Researcher: How can an antibody grip a largely helical surface that mixes charged side chains with nonpolar ones? The target is a bacterial DNA-binding transcriptional regulator of the ArsR family.

Target sequence: MKSSLDAIFSALSDPTRRAILGRLAHGKATVAELADPFELSQPAISKHLKVLEQAGLIRSGREATSRPRELEPDALKKISDWIGDYRRFWDQSFDRLDGYLSKVQGYEDDKSGD

Starting Fv, numbered sequentially along each chain: VH: QVQLQESGPGLVKPSETLSLTCTVSGFSVSDNVLHWVRQAPGKGLEWLGVIIKARFTLYNTPFTSRLTISVDTSKNQFSLKLSSVTAADTAVYYCARNNYDTLDHWGQGTLVTVSS VL: EIVLTQSPDFQSVTPKEKVTITCRASQSVKKLLHWYQQKPDQSPKLLIKHASQLVSGIPSRFSGSGSGTDFTLTINSLEAEDAATYYCQQILLYPLTFGQGTKLEIK

Co-folded model of the target and the binder:
């Protein structure tokens, strides 16, 4: 099943879905909690969440009478690992140290928390 | 009761590394979204970065080469290191926690002065 | 990066008057905008979340409105304790950004 990386990139091709995912990185939220701040109907939010959930980027929980959604960190690791392969390629293809390393160091800091 | 408290040296020499620790109580650093925000004297709030559930960090663009946010889960602490500091890094540094998607739990802040 | 521009930078105000502070975003942030109050020598305090939702424990004289790019914080009957600096913050996209602040002082 190769769907995880292709599904992840397909799910993230939509700017609204990227923003919803960013919001869920702050903390879990129900469909109702997302609808008003994003200025979308609950069915529209639910449709976006289904795409994110099918891609494995979020999961559903259960709290009393609600189904909050929350970020699935393992899916983000797949993206980070894939991008990291390209970052290493970029680092290896450049001999000049000063200006290039400044840009690449900024890029690399995103990996330090894993 | 949720509490955050910044600690660290109040004076740092230029070119050295600024190092601060936020000690938290009432919640676990592993399960939360934790931020560093600073404020230069007489200036506005500047978001520095975040660590998400002790696993994922994001830094504001100007700081990506100098800033590290890390966690010590055994002490229930998270930390900031800012390398190669200059006078422009003189500020009050705050740690803060998300409540859902807001920053409504803040430490009291600690002033760090960068001076020789 | 989303830039938030507040107006005015500074305002000297009389108690009991209505005060309006604006925040303009460089691109739509929908309603994903918060307002904070910061009194001298204190940490910021959340006032309003999601453009218009008053936080529990905040006096009802505070209100927020707007969506997209234009937002307003209103203090309907200013009190002396409201002398502070006010910041808007967007949370739609990383990096998170604050407005530059609006300082209110009492005449």
């Amino acid at each position: 099943m190769k769907s995880s990386l292709d599904a992840i990139f397909s799910a993230l091709s939509d700017p609204t879905r990227r923003a919803i995912l960013g919001r869920l990185a702050h903390g879990k939220a129900t469909v109702a909690e997302l609808a008003d701040p994003f200025e979308l109907s609950q069915p529209a939010i639910s449709k976006h969440l289904k795409v994110l959930e099918q891609a494995g980027l979020i999961r559903s929980g259960r709290e009393a009478t609600s189904r909050p959604r929350e970020l699935e960190p393992d899916a983000l690791k797949k993206i980070s690992d894939w991008i990291g392969d390209y970052r290493r390629f970029w680092d290896q293809s450049f001999d000049r140290l000063d200006g290039y390393l400044s840009k690449v160091q900024g890029y690399e800091d995103d990996k330090s928390g894993d | 009761q949720v509490q955050l408290q910044e600690s660290g040296p109040g004076l740092v020499k230029p070119s050295e590394t600024l190092s601060l620790t936020c000690t938290v109580s009432g919640f676990s650093v592993s399960d939360n979204v934790l931020h560093w925000v600073r404020q230069a004297p007489g200036k506005g709030l500047e978001w520095l970065g975040v660590i998400i559930k002790a696993r994922f960090t994001l830094y504001n663009t100007p700081f990506t080469s100098r800033l590290t946010i890390s966690v010590d889960t055994s002490k229930n602490q998270f930390s900031l290191k800012l390398s190669s500091v200059t006078a422009a890094d003189t500020a009050v540094y705050y740690c803060a926690r998300n409540n859902y998607d807001t920053l409504d739990h803040w430490g009291q802040g600690t002033l760090v002065t960068v001076s020789s | 990066e989303i830039v938030l521009t507040q107006s005015p930078d500074f305002q000297s105000v009389t108690p009991k008057e209505k005060v309006t502070i604006t925040c303009r975003a460089s691109q739509s942030v929908k309603k994903l905008l918060h307002w904070y109050q910061q009194k001298p020598d204190q940490s910021p305090k959340l006032l309003i979340k999601h453009a218009s939702q008053l936080v529990s424990g905040i006096p009802s004289r505070f209100s927020g409105s707007g969506s997209g790019t234009d937002f307003t914080l209103t203090i309907n009957s200013l009190e002396a304790e409201d002398a502070a600096t006010y910041y808007c913050q967007q949370i739609l996209l990383y990096p998170l950004t604050f407005g530059q602040g609006t300082k209110l002082e009492i005449k």

Modeller: Every structure and outcome here is a model's prediction, not an experimental measurement. Each mutant is compared with the reference, the best design so far.

Researcher: Heavy-chain Leu58 has no steady contact, while heavy-chain Asp101 salt-bridges target Arg23 and lies against His26. How does L58D/D101F change predicted affinity?

Modeller: It falls sharply, and no reliable pose emerges. Losing the salt bridge may contribute, though the swaps cannot be separated.

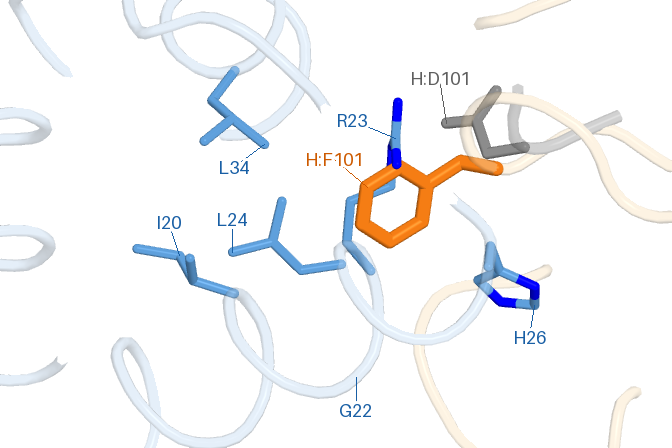
Heavy-chain D101F is overlaid on the reference pose near target Arg23 and His26, with the old side chain gray, the new orange and target residues blue. Dashes in these pictures mark polar contacts in a single prediction; some don't hold up in repeat predictions, and the text doesn't count them.

Researcher: Heavy-chain Phe56 lacks steady contact, and heavy-chain Tyr100 grazes target Arg23, His26, Gly27 and Lys28. Does F56L/Y100K compromise recognition?

Modeller: No, predicted recognition improves, making this the reference. The leucine brushes target Leu71, Pro73 and Leu76. The lysine forms a backbone hydrogen bond with target Gly27 and a salt bridge with Glu33, so charge pairing plausibly helps.

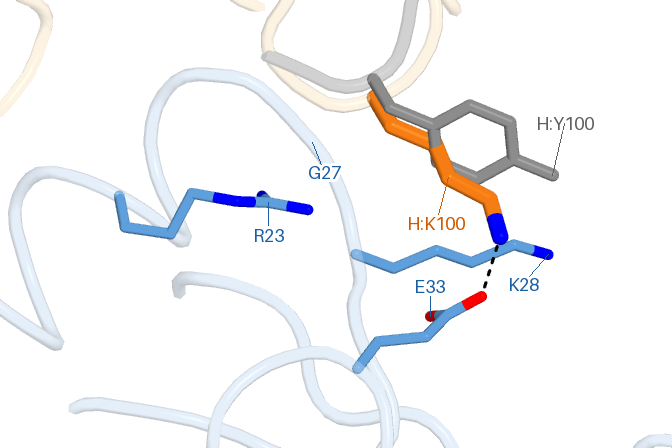
Heavy-chain Y100K is shown with target Gly27 and Glu33.

Researcher: Heavy-chain Asn98 hydrogen-bonds to target His26. Light-chain Lys31 salt-bridges target Asp36 and bonds to Pro37 through the backbone. Is N98W/K31V a weaker or stronger partner?

Modeller: Much weaker, the prediction suggests, with no dependable pose. Crowding by tryptophan or the lost charge could be responsible.

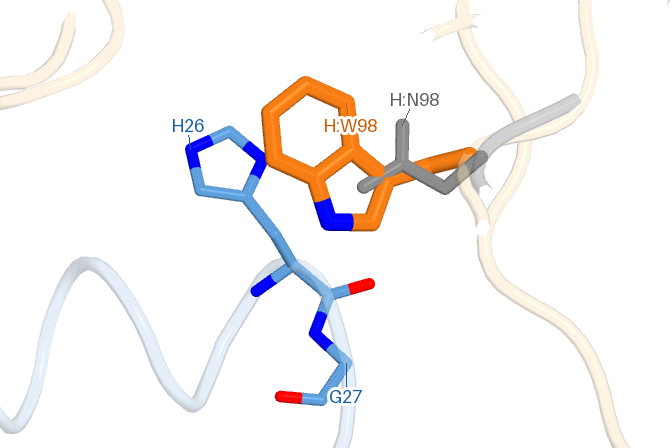
Heavy-chain N98W is overlaid on the reference pose beside target His26 and Gly27.

Researcher: Heavy-chain Lys100 pairs with target Glu33, and light-chain Lys30 rests on target Phe38. True or false: K100Y/K30G changes binding very little.

Modeller: False; predicted binding deteriorates. Both replacements only skim the target. New contacts from light-chain Leu92 and Leu93 apparently cannot offset the lost salt bridge and packing.

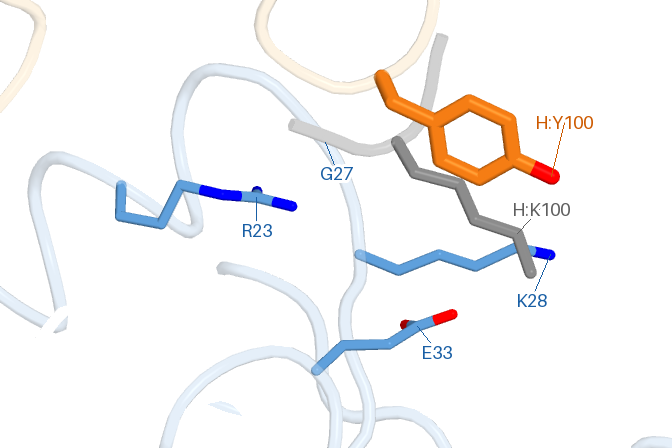
Heavy-chain K100Y is shown with target Gly27, Lys28 and Glu33.

Researcher: Heavy-chain Asp101 pairs with target Arg23, and light-chain Leu92 meets target Ala19. How does D101W/L92Y affect the bound state?

Modeller: The modelled complex is destabilised. Tryptophan hydrogen-bonds to target Arg23's backbone and tyrosine reaches target Phe38, but the pose shifts. The salt bridge and some contacts with target His26 disappear, probably outweighing those gains.

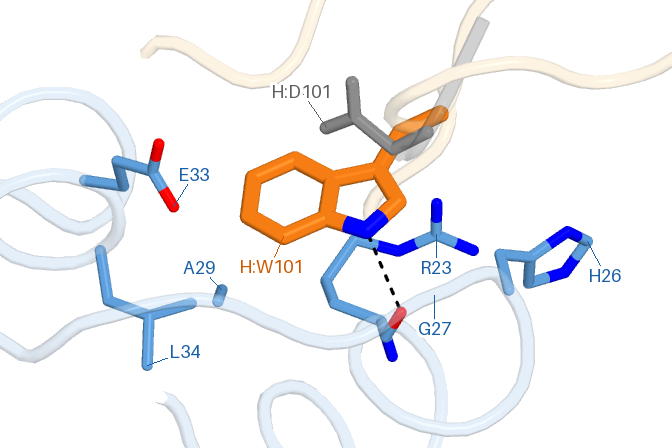
Heavy-chain D101W is shown with target Arg23, His26 and Leu34.

Researcher: Heavy-chain Leu56 brushes target Pro73, and light-chain Leu96 sits against target His26. Describe the change in predicted affinity from L56F/L96W.

Modeller: It holds about steady, so the reference stays. The rings pack against those same partners, while heavy-chain Asp101 loses its packing against target His26. Gains and losses may cancel.

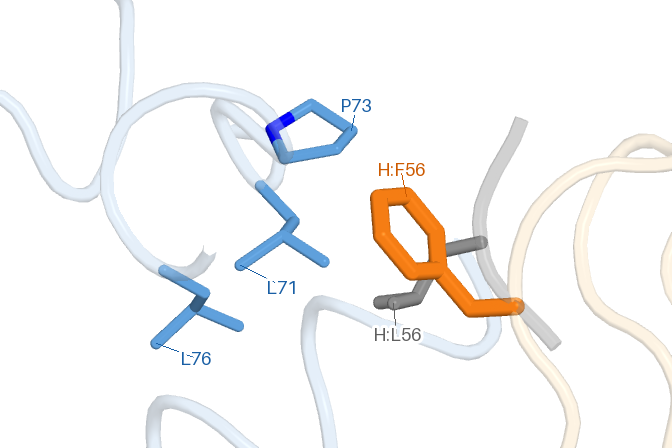
Heavy-chain L56F is shown with target Leu71, Pro73 and Leu76.

Researcher: Heavy-chain Lys53 salt-bridges target Glu70 near the like-charged Arg59, while heavy-chain Leu56 grazes target Pro73. Does K53F/L56F compromise recognition?

Modeller: Yes, predicted recognition suffers. Both rings settle against target Pro73, but nonpolar contact seemingly fails to replace the charge pair.

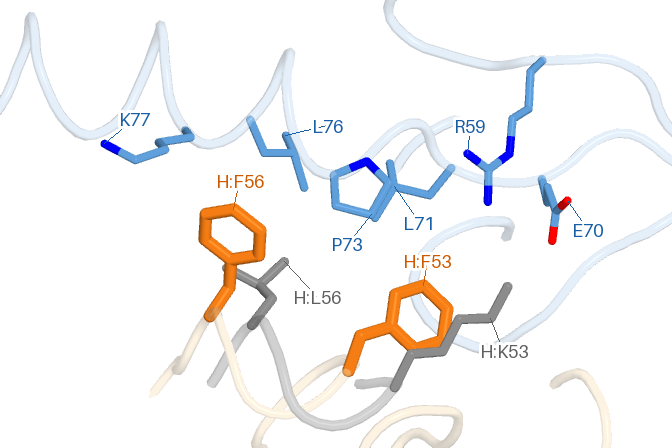
Heavy-chain K53F/L56F is shown with target Arg59, Glu70, Pro73 and Leu76.

Researcher: Heavy-chain Arg55 salt-bridges target Asp74, and heavy-chain Asn98 hydrogen-bonds to target His26. Is R55N/N98L a weaker or stronger partner?

Modeller: Weaker, by prediction. The new asparagine just reaches target Pro73, and leucine meets target His26 without hydrogen bonds. The salt bridges to target Asp74 and Glu33 both vanish, a likely cost.

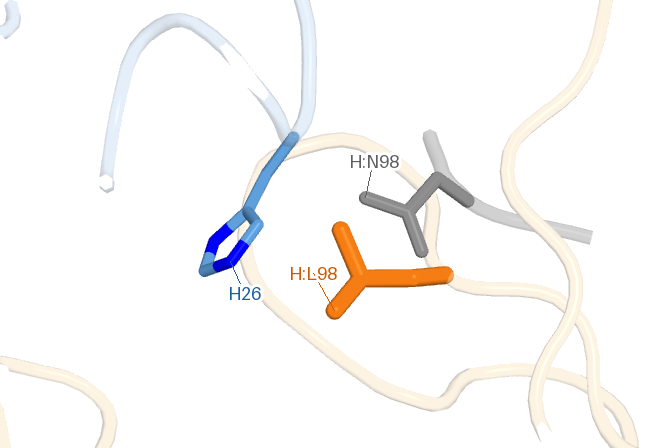
Heavy-chain N98L is shown with target His26.

Researcher: Heavy-chain Asn98 and Asp101 hold target His26 and Arg23. True or false: N98V/D101N changes binding very little.

Modeller: False; computed binding worsens. Valine contacts target His26, and the new asparagine hydrogen-bonds to target Arg23, perhaps a poor substitute for a charged partner. The bridge to target Glu33 also goes.

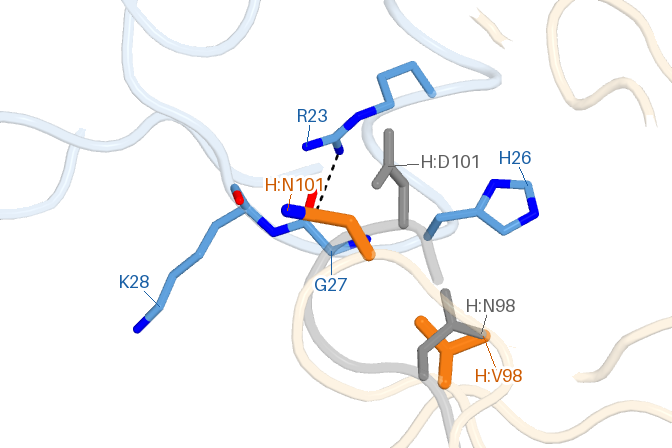
Heavy-chain N98V/D101N is shown with target Arg23 and His26.

Researcher: Light-chain Tyr94 lies against target Ala25 and His26, and light-chain Leu96 against that same histidine. How would you characterise the impact of Y94M/L96V on the bound state?

Modeller: It is predicted to be stabilised, and this becomes the reference. Methionine packs against target His26, valine hardly reaches it, and heavy-chain Asn98 loses its hydrogen bond to the histidine's backbone. These contacts do not explain the gain.

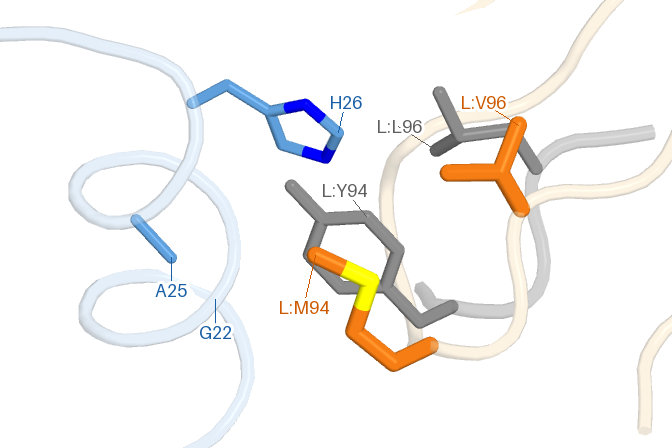
Light-chain Y94M/L96V is shown with target Gly22, Ala25 and His26.

Researcher: Heavy-chain Lys53 pairs with target Glu70, and heavy-chain Asn98 now simply rests on target His26. What does K53N/N98T do to predicted affinity?

Modeller: It stays about level, and the reference is unchanged. Threonine keeps the histidine contact, while the new asparagine has no steady partner. Relieving repulsion from target Arg59 might offset the lost bridge, though the earlier mutant containing K53F removes that repulsion too and fares worse.

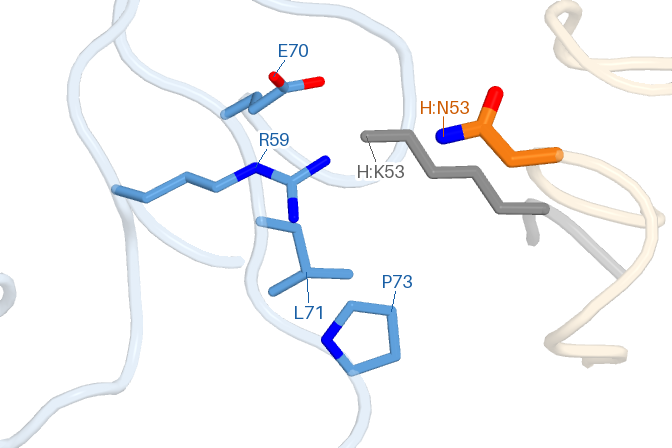
Heavy-chain K53N is shown with target Arg59 and Glu70.

Researcher: Heavy-chain Lys53 bridges to target Glu70, and light-chain Leu32 covers target Pro37 and Phe38. Does K53I/L32Q compromise recognition?

Modeller: Yes, severely in the prediction, leaving no trustworthy pose. Since the lysine can be lost without evident harm in K53N/N98T, polar glutamine on a nonpolar patch is suspect, though isoleucine may contribute.

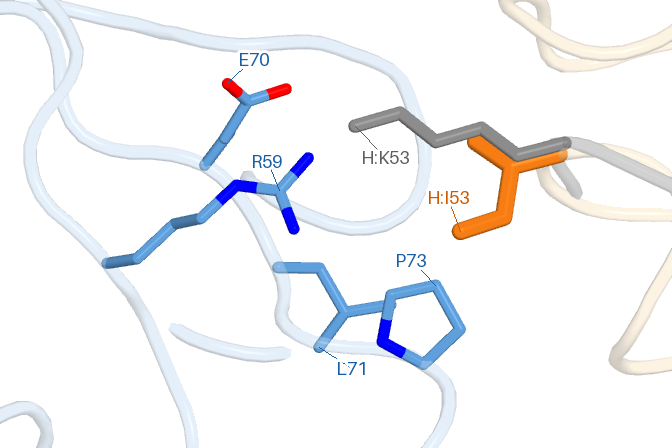
Heavy-chain K53I is overlaid on the reference pose near target Arg59 and Glu70.

Researcher: Light-chain Lys31 engages target Asp36, Pro37 and Glu39, and light-chain Ile91 contacts target His26. Is K31M/I91L a weaker or stronger partner?

Modeller: Far weaker, as modelled, and its placement is uncertain. Methionine cannot keep the salt bridge, which may matter, as may leucine's different branching.

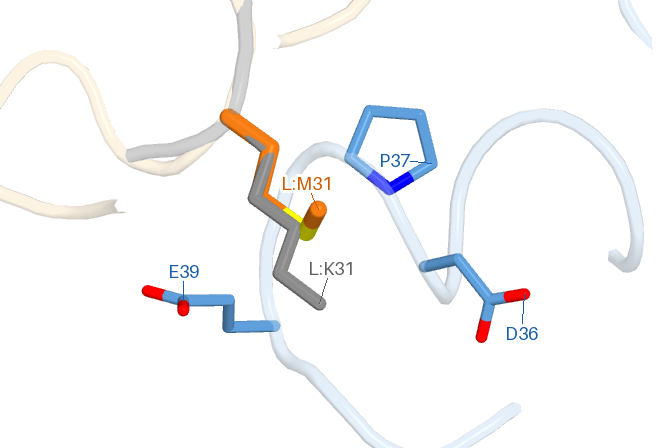
Light-chain K31M is shown with target Asp36, Pro37 and Glu39.

Researcher: Heavy-chain Val33 and light-chain Ile91 both press against target His26. True or false: V33M/I91Q changes binding very little.

Modeller: False; predicted binding deteriorates greatly, without a convincing pose. Extra length or polarity may disrupt the fit around the histidine.

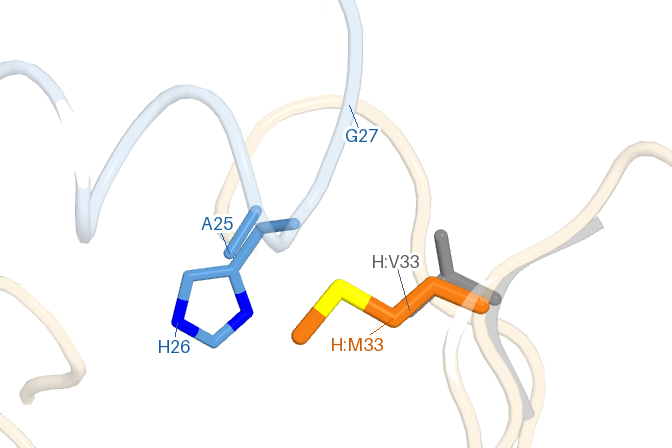
Heavy-chain V33M is overlaid on the reference pose beside target Ala25, His26 and Gly27.

Researcher: Heavy-chain Asn98 contacts target His26, and light-chain Leu92 contacts target Ala19. How does N98S/L92F affect the bound state?

Modeller: The computed complex is stabilised, giving a new reference. Serine only grazes the histidine, phenylalanine spans target Ala19 and Phe38, and heavy-chain Leu56 settles onto target Pro73. Broader nonpolar packing plausibly helps, though neither swap is isolated.

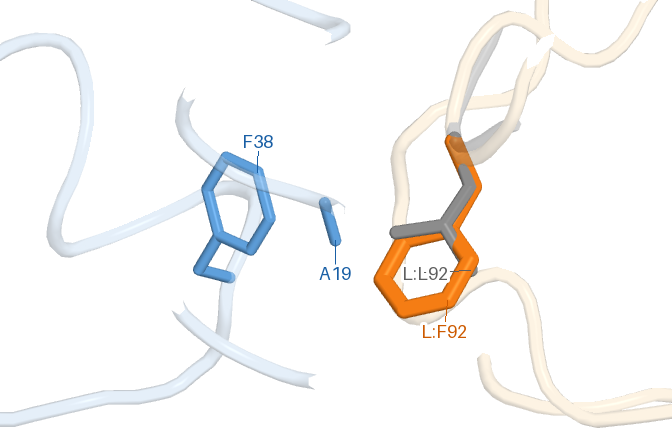
Light-chain L92F is shown with target Ala19 and Phe38.

Researcher: Which design is best overall?

Modeller: That last one, predicted to bind far better than the start. It carries heavy-chain F56L/N98S/Y100K and light-chain L92F/Y94M/L96V.

Final Fv: VH: QVQLQESGPGLVKPSETLSLTCTVSGFSVSDNVLHWVRQAPGKGLEWLGVIIKARLTLYNTPFTSRLTISVDTSKNQFSLKLSSVTAADTAVYYCARSNKDTLDHWGQGTLVTVSS VL: EIVLTQSPDFQSVTPKEKVTITCRASQSVKKLLHWYQQKPDQSPKLLIKHASQLVSGIPSRFSGSGSGTDFTLTINSLEAEDAATYYCQQIFLMPVTFGQGTKLEIK

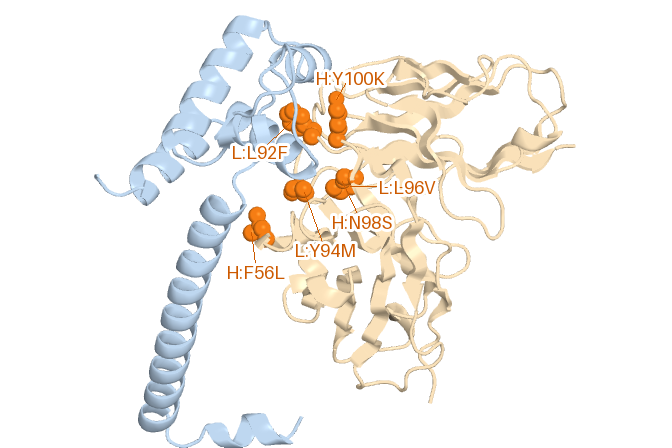
The final complex shows the target pale blue, the binder pale orange and side chains that differ from the start as orange spheres.

Researcher: What does this target want from a binder?

Modeller: The predictions favour complementary charges: heavy-chain Asp101, Lys100 and Arg55 opposite target Arg23, Glu33 and Asp74 respectively, and light-chain Lys31 opposite target Asp36. Heavy-chain 53 appears to accept lysine or asparagine.

They also favour nonpolar packing, with light-chain Leu32 and Phe92 covering target Pro37, Phe38 and Ala19, and heavy-chain Val33 joining light-chain Ile91 and Met94 around target His26. Small polar side chains seem to suit heavy-chain 98.

They disfavour neutralising those four charge pairs, placing hydrophobic residues at heavy-chain 53 or 98, and putting glutamine at light-chain 32 or 91. Because the swaps come in pairs, each single-position preference remains an inference.